# Design review: a minibinder against an Hpt domain-containing protein

The binder covers a mostly helical surface on an Hpt domain-containing protein from Mariprofundus sp. NF, where a hydrophobic patch lies between a short loop and a stretch of polar and charged residues. The binder has 94 residues and meets this surface mainly through its second and third helices. All structures here are models, and all effects on binding are computed from them rather than measured.

Target sequence: MREGVVAGMDSGLTTSALLDDEKLASLFTMIRAPGKREQLICAFESSGSEHVEKLKLAVAQNDREAFFKRLHSLKGSAGTMALCGLVAICSLREDDEHPLTVSQMSTCAKVVEEVYQHSCSLLRDYQKSSVL

Starting binder: MKKISLKELIESLKSALKALKAKFKRAIAEGISEEKQEELIFYLAMVILQGRKQWDETDGDDELDEELDELLDEAREFLKEMKEAFPKEEKKKK

Here is the predicted structure of the unmutated complex.
């Protein structure tokens, strides 16, 4: 059983572990219009949902290359929105000497989906605070 | 809006990124308003976030899929460059 690759994954991560407030505030210093902020969050939610769906499809197909491609894509989107927890989880790299099993990829995809959903909630919470 | 292929999406993103890089170069050289800076950063961020969402999903072409990922990586690096270049203009607003 290879637990080291996914050992740090936990769907119970705290708010500060998932969202870098300072980095998000830096982006929103440059994008001040509330309508544009809303569009960015909507864009992340929409594209991230597709990346998560494609990640789960890669697991179902035992397609290791597609699996890591989707992690990479989601990592980039998450980084743009300062979602440091999702970035960290999507930074998983395949160790050539210890390739992930389908079971490990399935576990990873489940955690990624849970952290993604939590990250979306945090973005919406942040938006509500800044609009007020 | 009509459906577009992954190939057409990639060509559209390449063209948009090339145009944005040209606009960024002018913005640095000429100095632009905060509103214009916001527009450039917003547009690029949207391109990065929605790059795959705007395309007709056609599985099975790994070369085009890889090319799209590389293009979006380029766009993300460009966004970092823009963010670093624009925030140092804040003193000039006064």
């Amino acid at each position: 059983m290879r637990e080291g690759v996914v050992a740090g994954m936990d769907s119970g991560l705290t708010t500060s572990a998932l969202l870098d407030d300072e980095k998000l505030a830096s982006l929103f210093t440059m994008i001040r219009a509330p309508g544009k902020r809303e569009q960015l969050i909507c864009a992340f939610e929409s594209s991230g949902s597709e990346h998560v769906e494609k990640l789960k499809l890669a697991v179902a197909q035992n397609d290791r290359e597609a699996f890591f491609k989707r992690l990479h894509s989601l990592k980039g989107s998450a980084g743009t929105m300062a979602l440091c927890g999702l970035v960290a989880i999507c930074s998983l790299r395949e160790d050539d000497e210890h390739p992930l099993t389908v079971s490990q990829m399935s576990t990873c995809a489940k955690v990624v989906e849970e952290v993604y959903q939590h990250s979306c909630s945090l973005l919406r919470d942040y938006q509500k605070s800044s609009v007020l | 809006m009509k459906k577009i292929s992954l190939k057409e999406l990639i060509e559209s993103l390449k063209s948009a990124l090339k145009a944005l890089k040209a606009k960024f170069k002018r913005a640095i050289a000429e100095g632009i308003s905060e509103e214009k800076q916001e527009e450039l950063i917003f547009y690029l961020a949207m391109v990065i976030l929605q790059g795959r969402k705007q395309w007709d999903e056609t599985d099975g072409d790994d070369e085009l899929d890889e090319e799209l990922d590389e293009l979006l990586d380029e766009a993300r690096e460009f966004l970092k460059e823009m963010k670093e270049a624009f925030p140092k203009e804040e003193k000039k607003k006064k």

Each candidate is made from the baseline, the best design so far, and compared with it. Mutations always refer to the binder.

## 1. Q54L

Binder Gln54, in helix 2, has no steady contact with the target. With Q54L, predicted binding deteriorates relative to the baseline, and the mutation is dropped. The candidate cannot be placed reliably on the target, a result that the contacts do not explain.

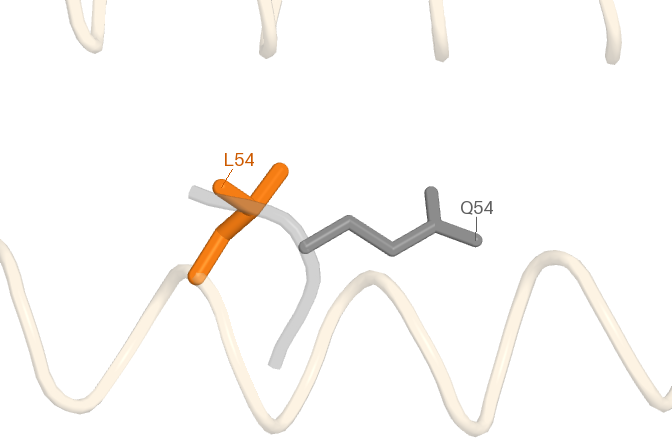
Q54L laid onto the earlier design's pose, with the old side chain gray and the new one orange; target residues, blue in other close-ups, are too distant to be drawn. The close-ups each come from a single predicted structure, whose polar contacts are dashed; the text follows the consensus of the predictions, so the two can differ.

## 2. K53A

Binder Lys53, in helix 2, lies against target Ser46 and forms a salt bridge with target Glu50. The prediction for K53A is an improvement, and it becomes the baseline. Alanine only grazes Glu50. Possibly the salt bridge does not repay the cost of confining a long, flexible side chain.

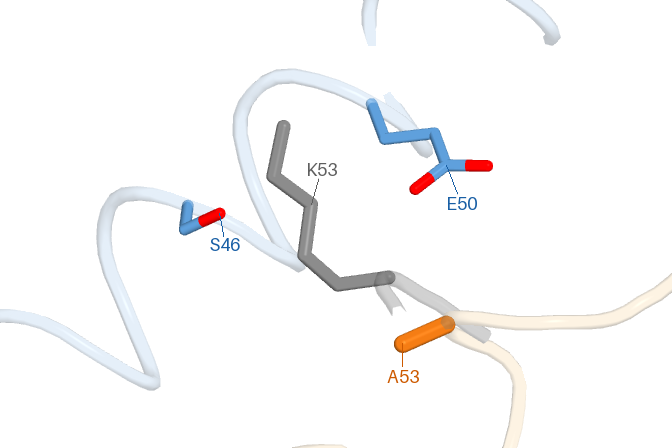
K53A with target Ser46 and Glu50.

## 3. R52K

Binder Arg52, in helix 2, hydrogen-bonds to target Ser73 and sits near the like charge of target Arg70. The R52K candidate should bind about as well as the baseline, which stays. Lysine makes only glancing contact with both residues and keeps the positive charge, so any repulsion probably remains.

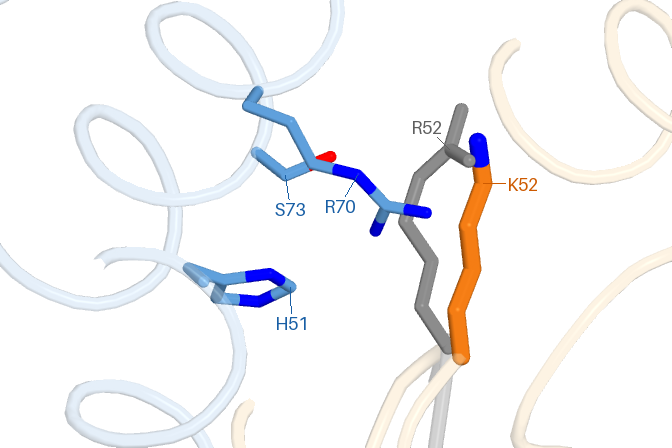
R52K with target His51, Arg70 and Ser73.

## 4. D62A

Binder Asp62, in helix 3, lies near another acid, target Glu65. By prediction, the D62A candidate may well bind as tightly as the baseline, and it is not kept. Alanine has no lasting target contact, while binder Glu89 now touches target Thr29. The repulsion between the acids seems to cost little.

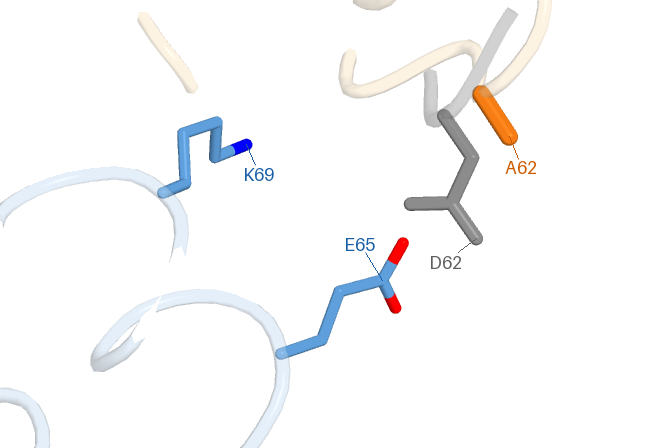
D62A with target Glu65 and Lys69.

## 5. L49F

Binder Leu49, in helix 2, nestles among target Leu40, Ala43, Phe44, Ser77, Thr80 and Met81, and its backbone hydrogen-bonds to target Ser47. With L49F, predicted binding deteriorates sharply, so leucine stays. No dependable bound arrangement emerges, which suggests that this largely hydrophobic pocket cannot take a bulkier, rigid ring.

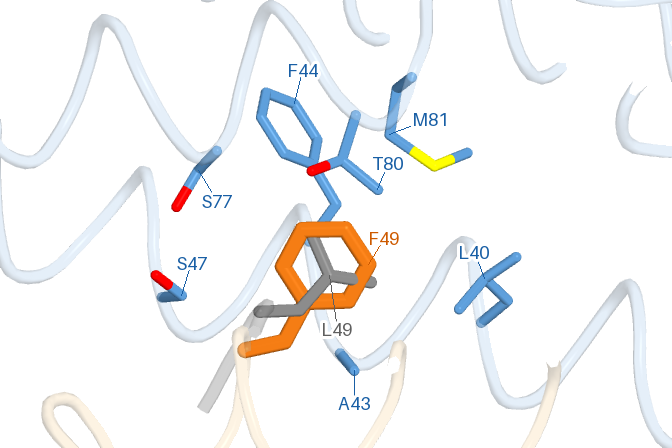
L49F with target residues including Leu40, Phe44, Thr80 and Met81.

## 6. E38Y and F86L

Binder Glu38, in helix 2, rests on target Ile31 and Lys36 and hydrogen-bonds to the backbone of target Arg32 and Ala33. Binder Phe86, in a loop, touches target Met30. Together, E38Y and F86L are a large predicted setback, and both are dropped.

The candidate's placement is uncertain. Tyrosine probably cannot grip the target's loop backbone as a carboxylate does, but the loss of the Phe86 ring may also contribute.

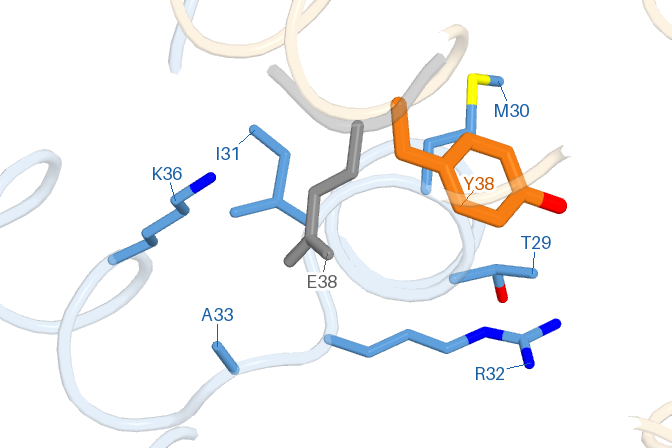
E38Y with target residues including Ile31, Arg32, Ala33 and Lys36.

## 7. D65E

Binder Asp65, in helix 3, forms a salt bridge with target Lys69. The D65E candidate is expected to match the baseline in binding and is not adopted. Glutamate keeps the salt bridge, so the extra length apparently adds little.

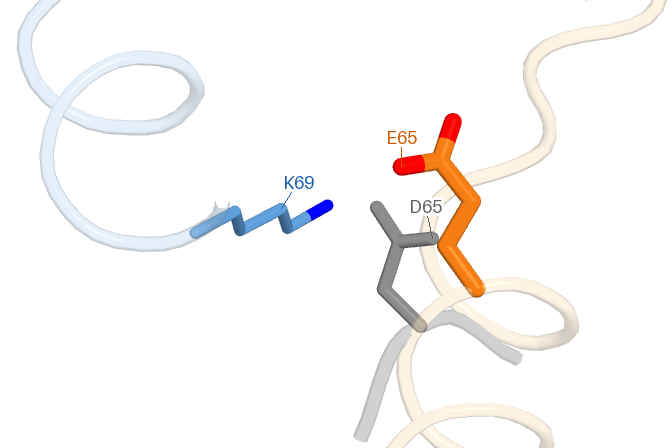
D65E with target Lys69.

## 8. L49F and R76L

Binder Leu49 fills the pocket around target Phe44, and binder Arg76, in helix 3, lies over target Gly76. In the model, the candidate with L49F and R76L binds far less tightly than the baseline, and it is discarded. It has no trustworthy pose. L49F alone also causes a large drop, so it is the likely cause, and R76L does not rescue it.

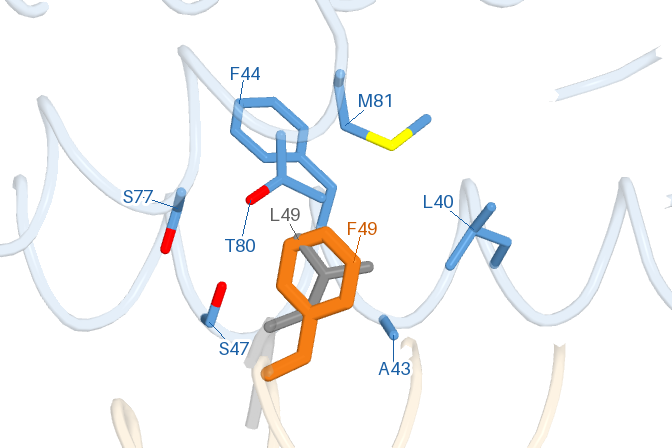
L49F with target residues including Leu40, Ala43, Phe44 and Met81.

## 9. L49H

L49H replaces binder Leu49 in the same target pocket. Relative to the baseline, computed binding deteriorates greatly, and leucine again stays. The binder finds no convincing position on the target. Histidine is polar and, like phenylalanine, has a flat ring, so the pocket appears to prefer an aliphatic shape.

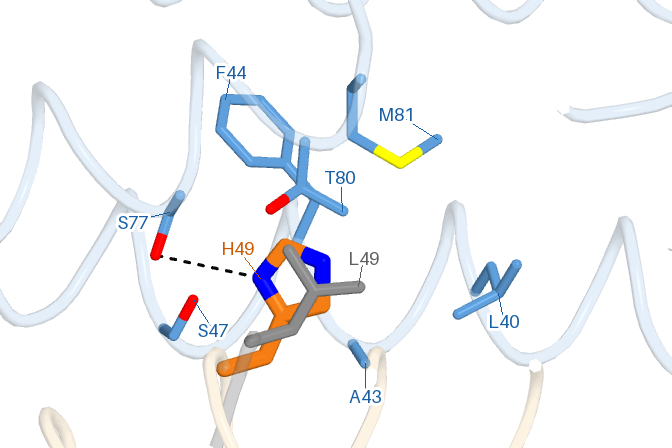
L49H with target residues including Leu40, Phe44, Ser77 and Thr80.

## 10. I41V and K83L

Binder Ile41, in helix 2, touches target Met30 and Ile31, and binder Lys83, in helix 3, also touches Met30. In sum, I41V with K83L is a predicted improvement, and both enter the baseline.

Valine keeps the isoleucine's partners, leucine reaches target Leu27 as well as Met30, and binder Glu38 gains contact with Met30. Better nonpolar cover of this patch is a plausible reason, though neither mutation is tested alone.

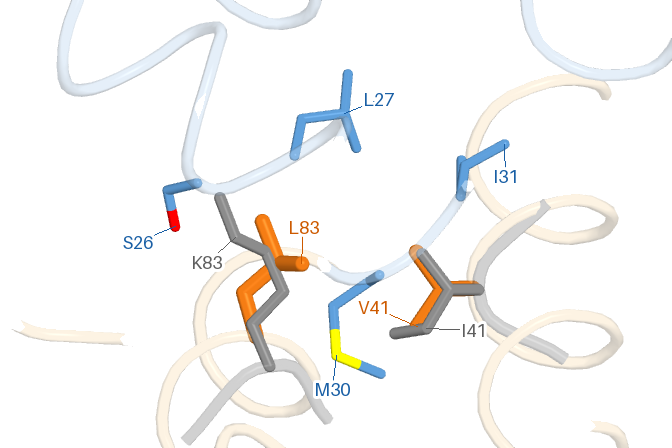
I41V and K83L with target Ser26, Leu27, Met30 and Ile31.

## 11. E39D and W55F

Binder Glu39 and Trp55, both in helix 2, make no persistent target contact. The candidate with E39D and W55F should bind as well as the baseline, and neither mutation is kept. Aspartate gains a salt bridge with target Lys36, while phenylalanine finds no steady partner. The new ion pair may be too exposed to water to add much.

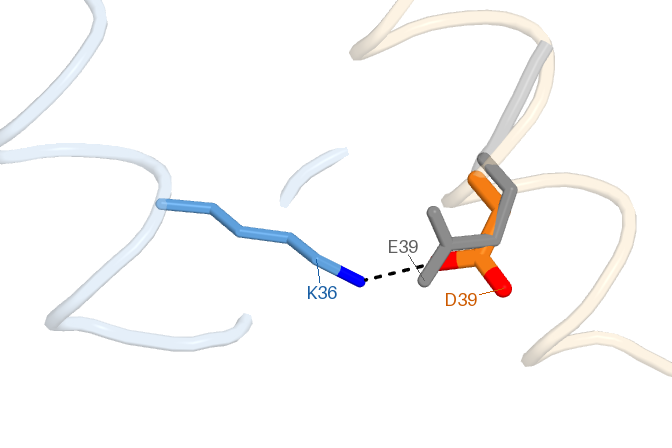
E39D with target Lys36.

## 12. D73N and L83F

Binder Asp73, in helix 3, hydrogen-bonds to target His72, and binder Leu83 covers target Leu27 and Met30. Taken together, D73N and L83F are predicted to weaken binding, so the baseline stands.

Asparagine loses the hydrogen bond, while phenylalanine keeps the leucine's partners. Target Arg70 gains a salt bridge with binder Glu57 and is no longer near binder Arg52. Either the lost bond or the bulkier ring could outweigh these changes.

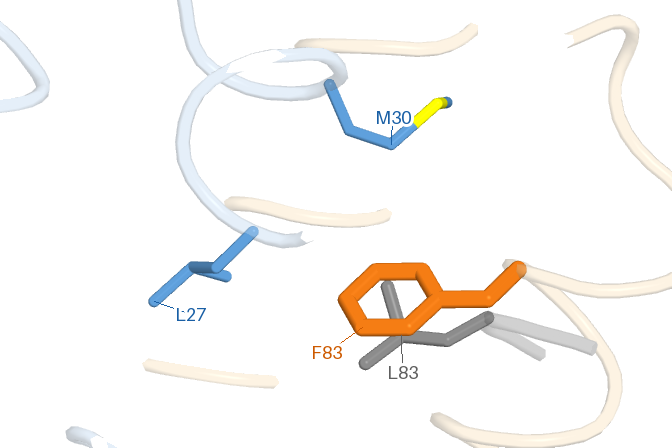
L83F with target Leu27 and Met30.

## 13. E35D and R76T

Binder Glu35, in helix 2, has no stable target contact, and binder Arg76 lies over target Gly76. With E35D and R76T, predicted binding is essentially unchanged, and neither is carried forward.

Neither new residue engages the target steadily. Binder Trp55 gains contact with target Lys69, binder Leu49 loses its hydrogen bond to target Ser47, and binder Arg52 no longer neighbours target Arg70. These shifts may be minor or may cancel.

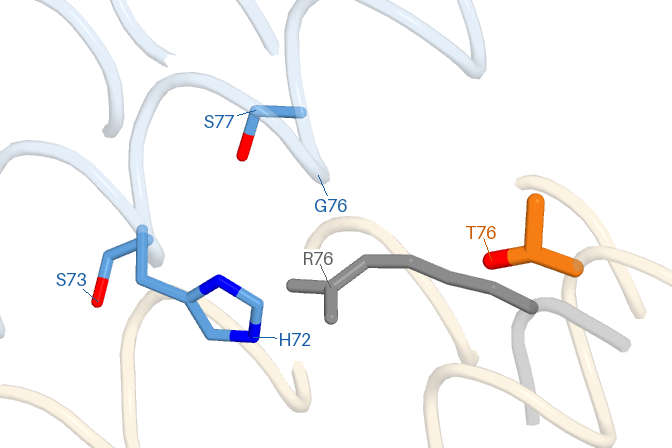
R76T with target His72, Ser73, Gly76 and Ser77.

## 14. R52Y

In the current baseline, binder Arg52 touches target His51, hydrogen-bonds to target Ser73 and lies near target Arg70. R52Y comes out as a computed improvement and joins the baseline.

Tyrosine lies against target Ser73 and Gly76. Binder Ala45 now meets target Leu40, and binder Trp55 gains packing and a backbone hydrogen bond with target Lys69. Binder Phe42 loses target Leu40, and binder Leu49 loses target Ala43 and Ser47. Since lysine here is neutral in effect, the gain may come from removing the positive charge, from laying a ring over small residues, or from the wider rearrangement.

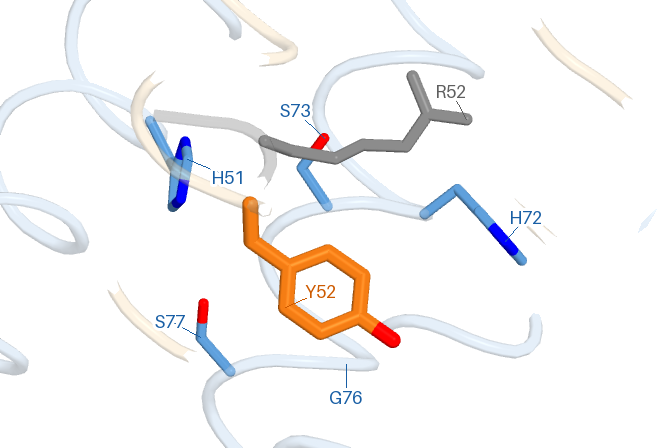
R52Y, with the old binder laid onto the new pose, beside target His51, His72, Ser73, Gly76 and Ser77.

## 15. D65E

Binder Asp65 now sits near the like charge of target Glu65. The D65E candidate should bind about as tightly as this baseline, and aspartate stays. Glutamate forms a salt bridge with target Lys69, but hydrogen bonds are lost from binder Trp55 and Thr58 to that lysine and from binder Asp56 to target Ser73. Gain and losses plausibly balance.

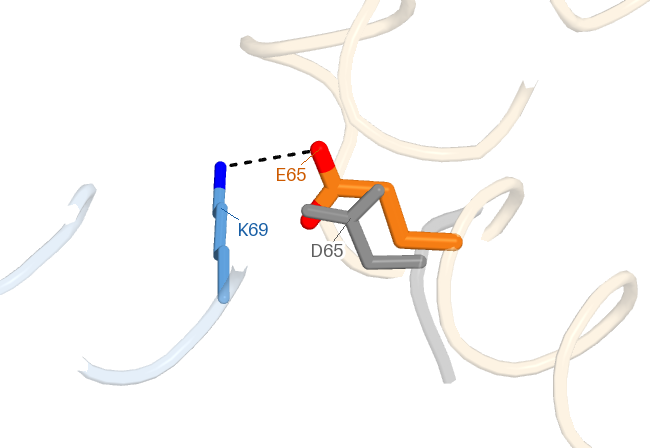
D65E beside target Lys69.

## 16. F42Y

Binder Phe42, in helix 2, rests on target Ile31, Lys36 and Gln39. Taken alone, F42Y may well leave predicted binding where it is, and it is not kept. Tyrosine holds the same partners, which suggests that either ring serves. Binder Trp55, Asp56 and Thr58 lose backbone hydrogen bonds to target Lys69 or Arg70, with no evident net cost.

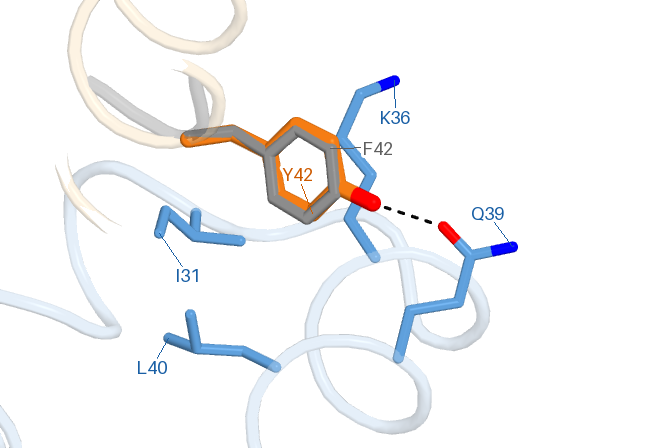
F42Y with target Ile31, Lys36, Gln39 and Leu40.

## 17. K91Y

Binder Lys91, in a loop, has no regular contact with the target. With K91Y, modelled binding stays about the same, and the baseline is retained. Tyrosine also finds no steady partner, although binder Gln37 now touches target Met30. The position is probably too remote to matter.

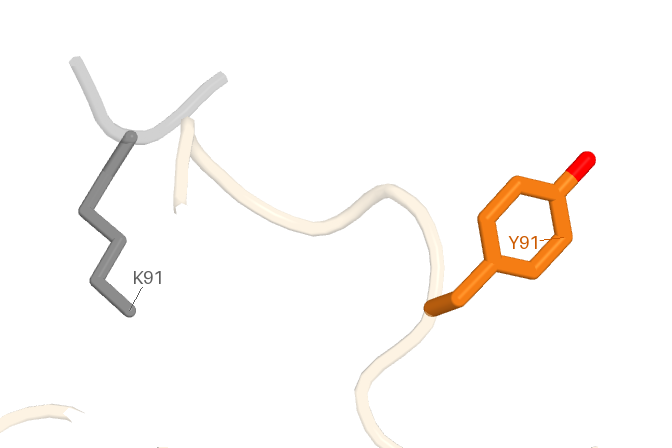
K91Y, with the old binder laid onto the new pose and no target residue close enough to be drawn.

## The resulting design

The best design carries I41V, R52Y, K53A and K83L. It is predicted to bind far better than the starting binder, and its interface is modelled with confidence.

Final binder: MKKISLKELIESLKSALKALKAKFKRAIAEGISEEKQEELVFYLAMVILQGYAQWDETDGDDELDEELDELLDEAREFLKEMLEAFPKEEKKKK

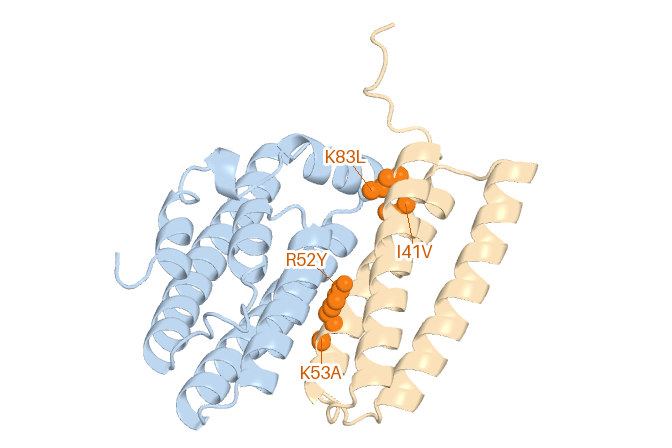
The whole final complex, with the target pale blue, the binder pale orange and the side chains that differ from the start as orange spheres.

## What this target wants from a binder

The predictions favor a helix that places leucine at binder position 49, in the pocket lined by target Leu40, Phe44, Ser77, Thr80 and Met81. Phenylalanine and histidine there are the clearest things to avoid.

Toward the target's loop, they favor keeping binder Glu38 against the backbone of target Arg32 and Ala33, and binder Phe86 on target Met30. Binder Val41 and Leu83 suit the nonpolar patch of target Leu27, Met30 and Ile31. The evidence for all these positions comes from paired mutations. At binder position 42, phenylalanine and tyrosine do about equally well.

On the polar side, the predictions favor tyrosine over a positive residue at binder position 52, and alanine over lysine at 53. Binder Trp55 and Asp56 also engage this side in the final model, around target Lys69 and Arg70, though their contribution is not isolated. Q54L and the combination of D73N with L83F are best avoided. An added salt bridge is a poor guide here, since the candidates that gain one with target Lys36, Lys69 or Arg70 show no improvement in predicted binding.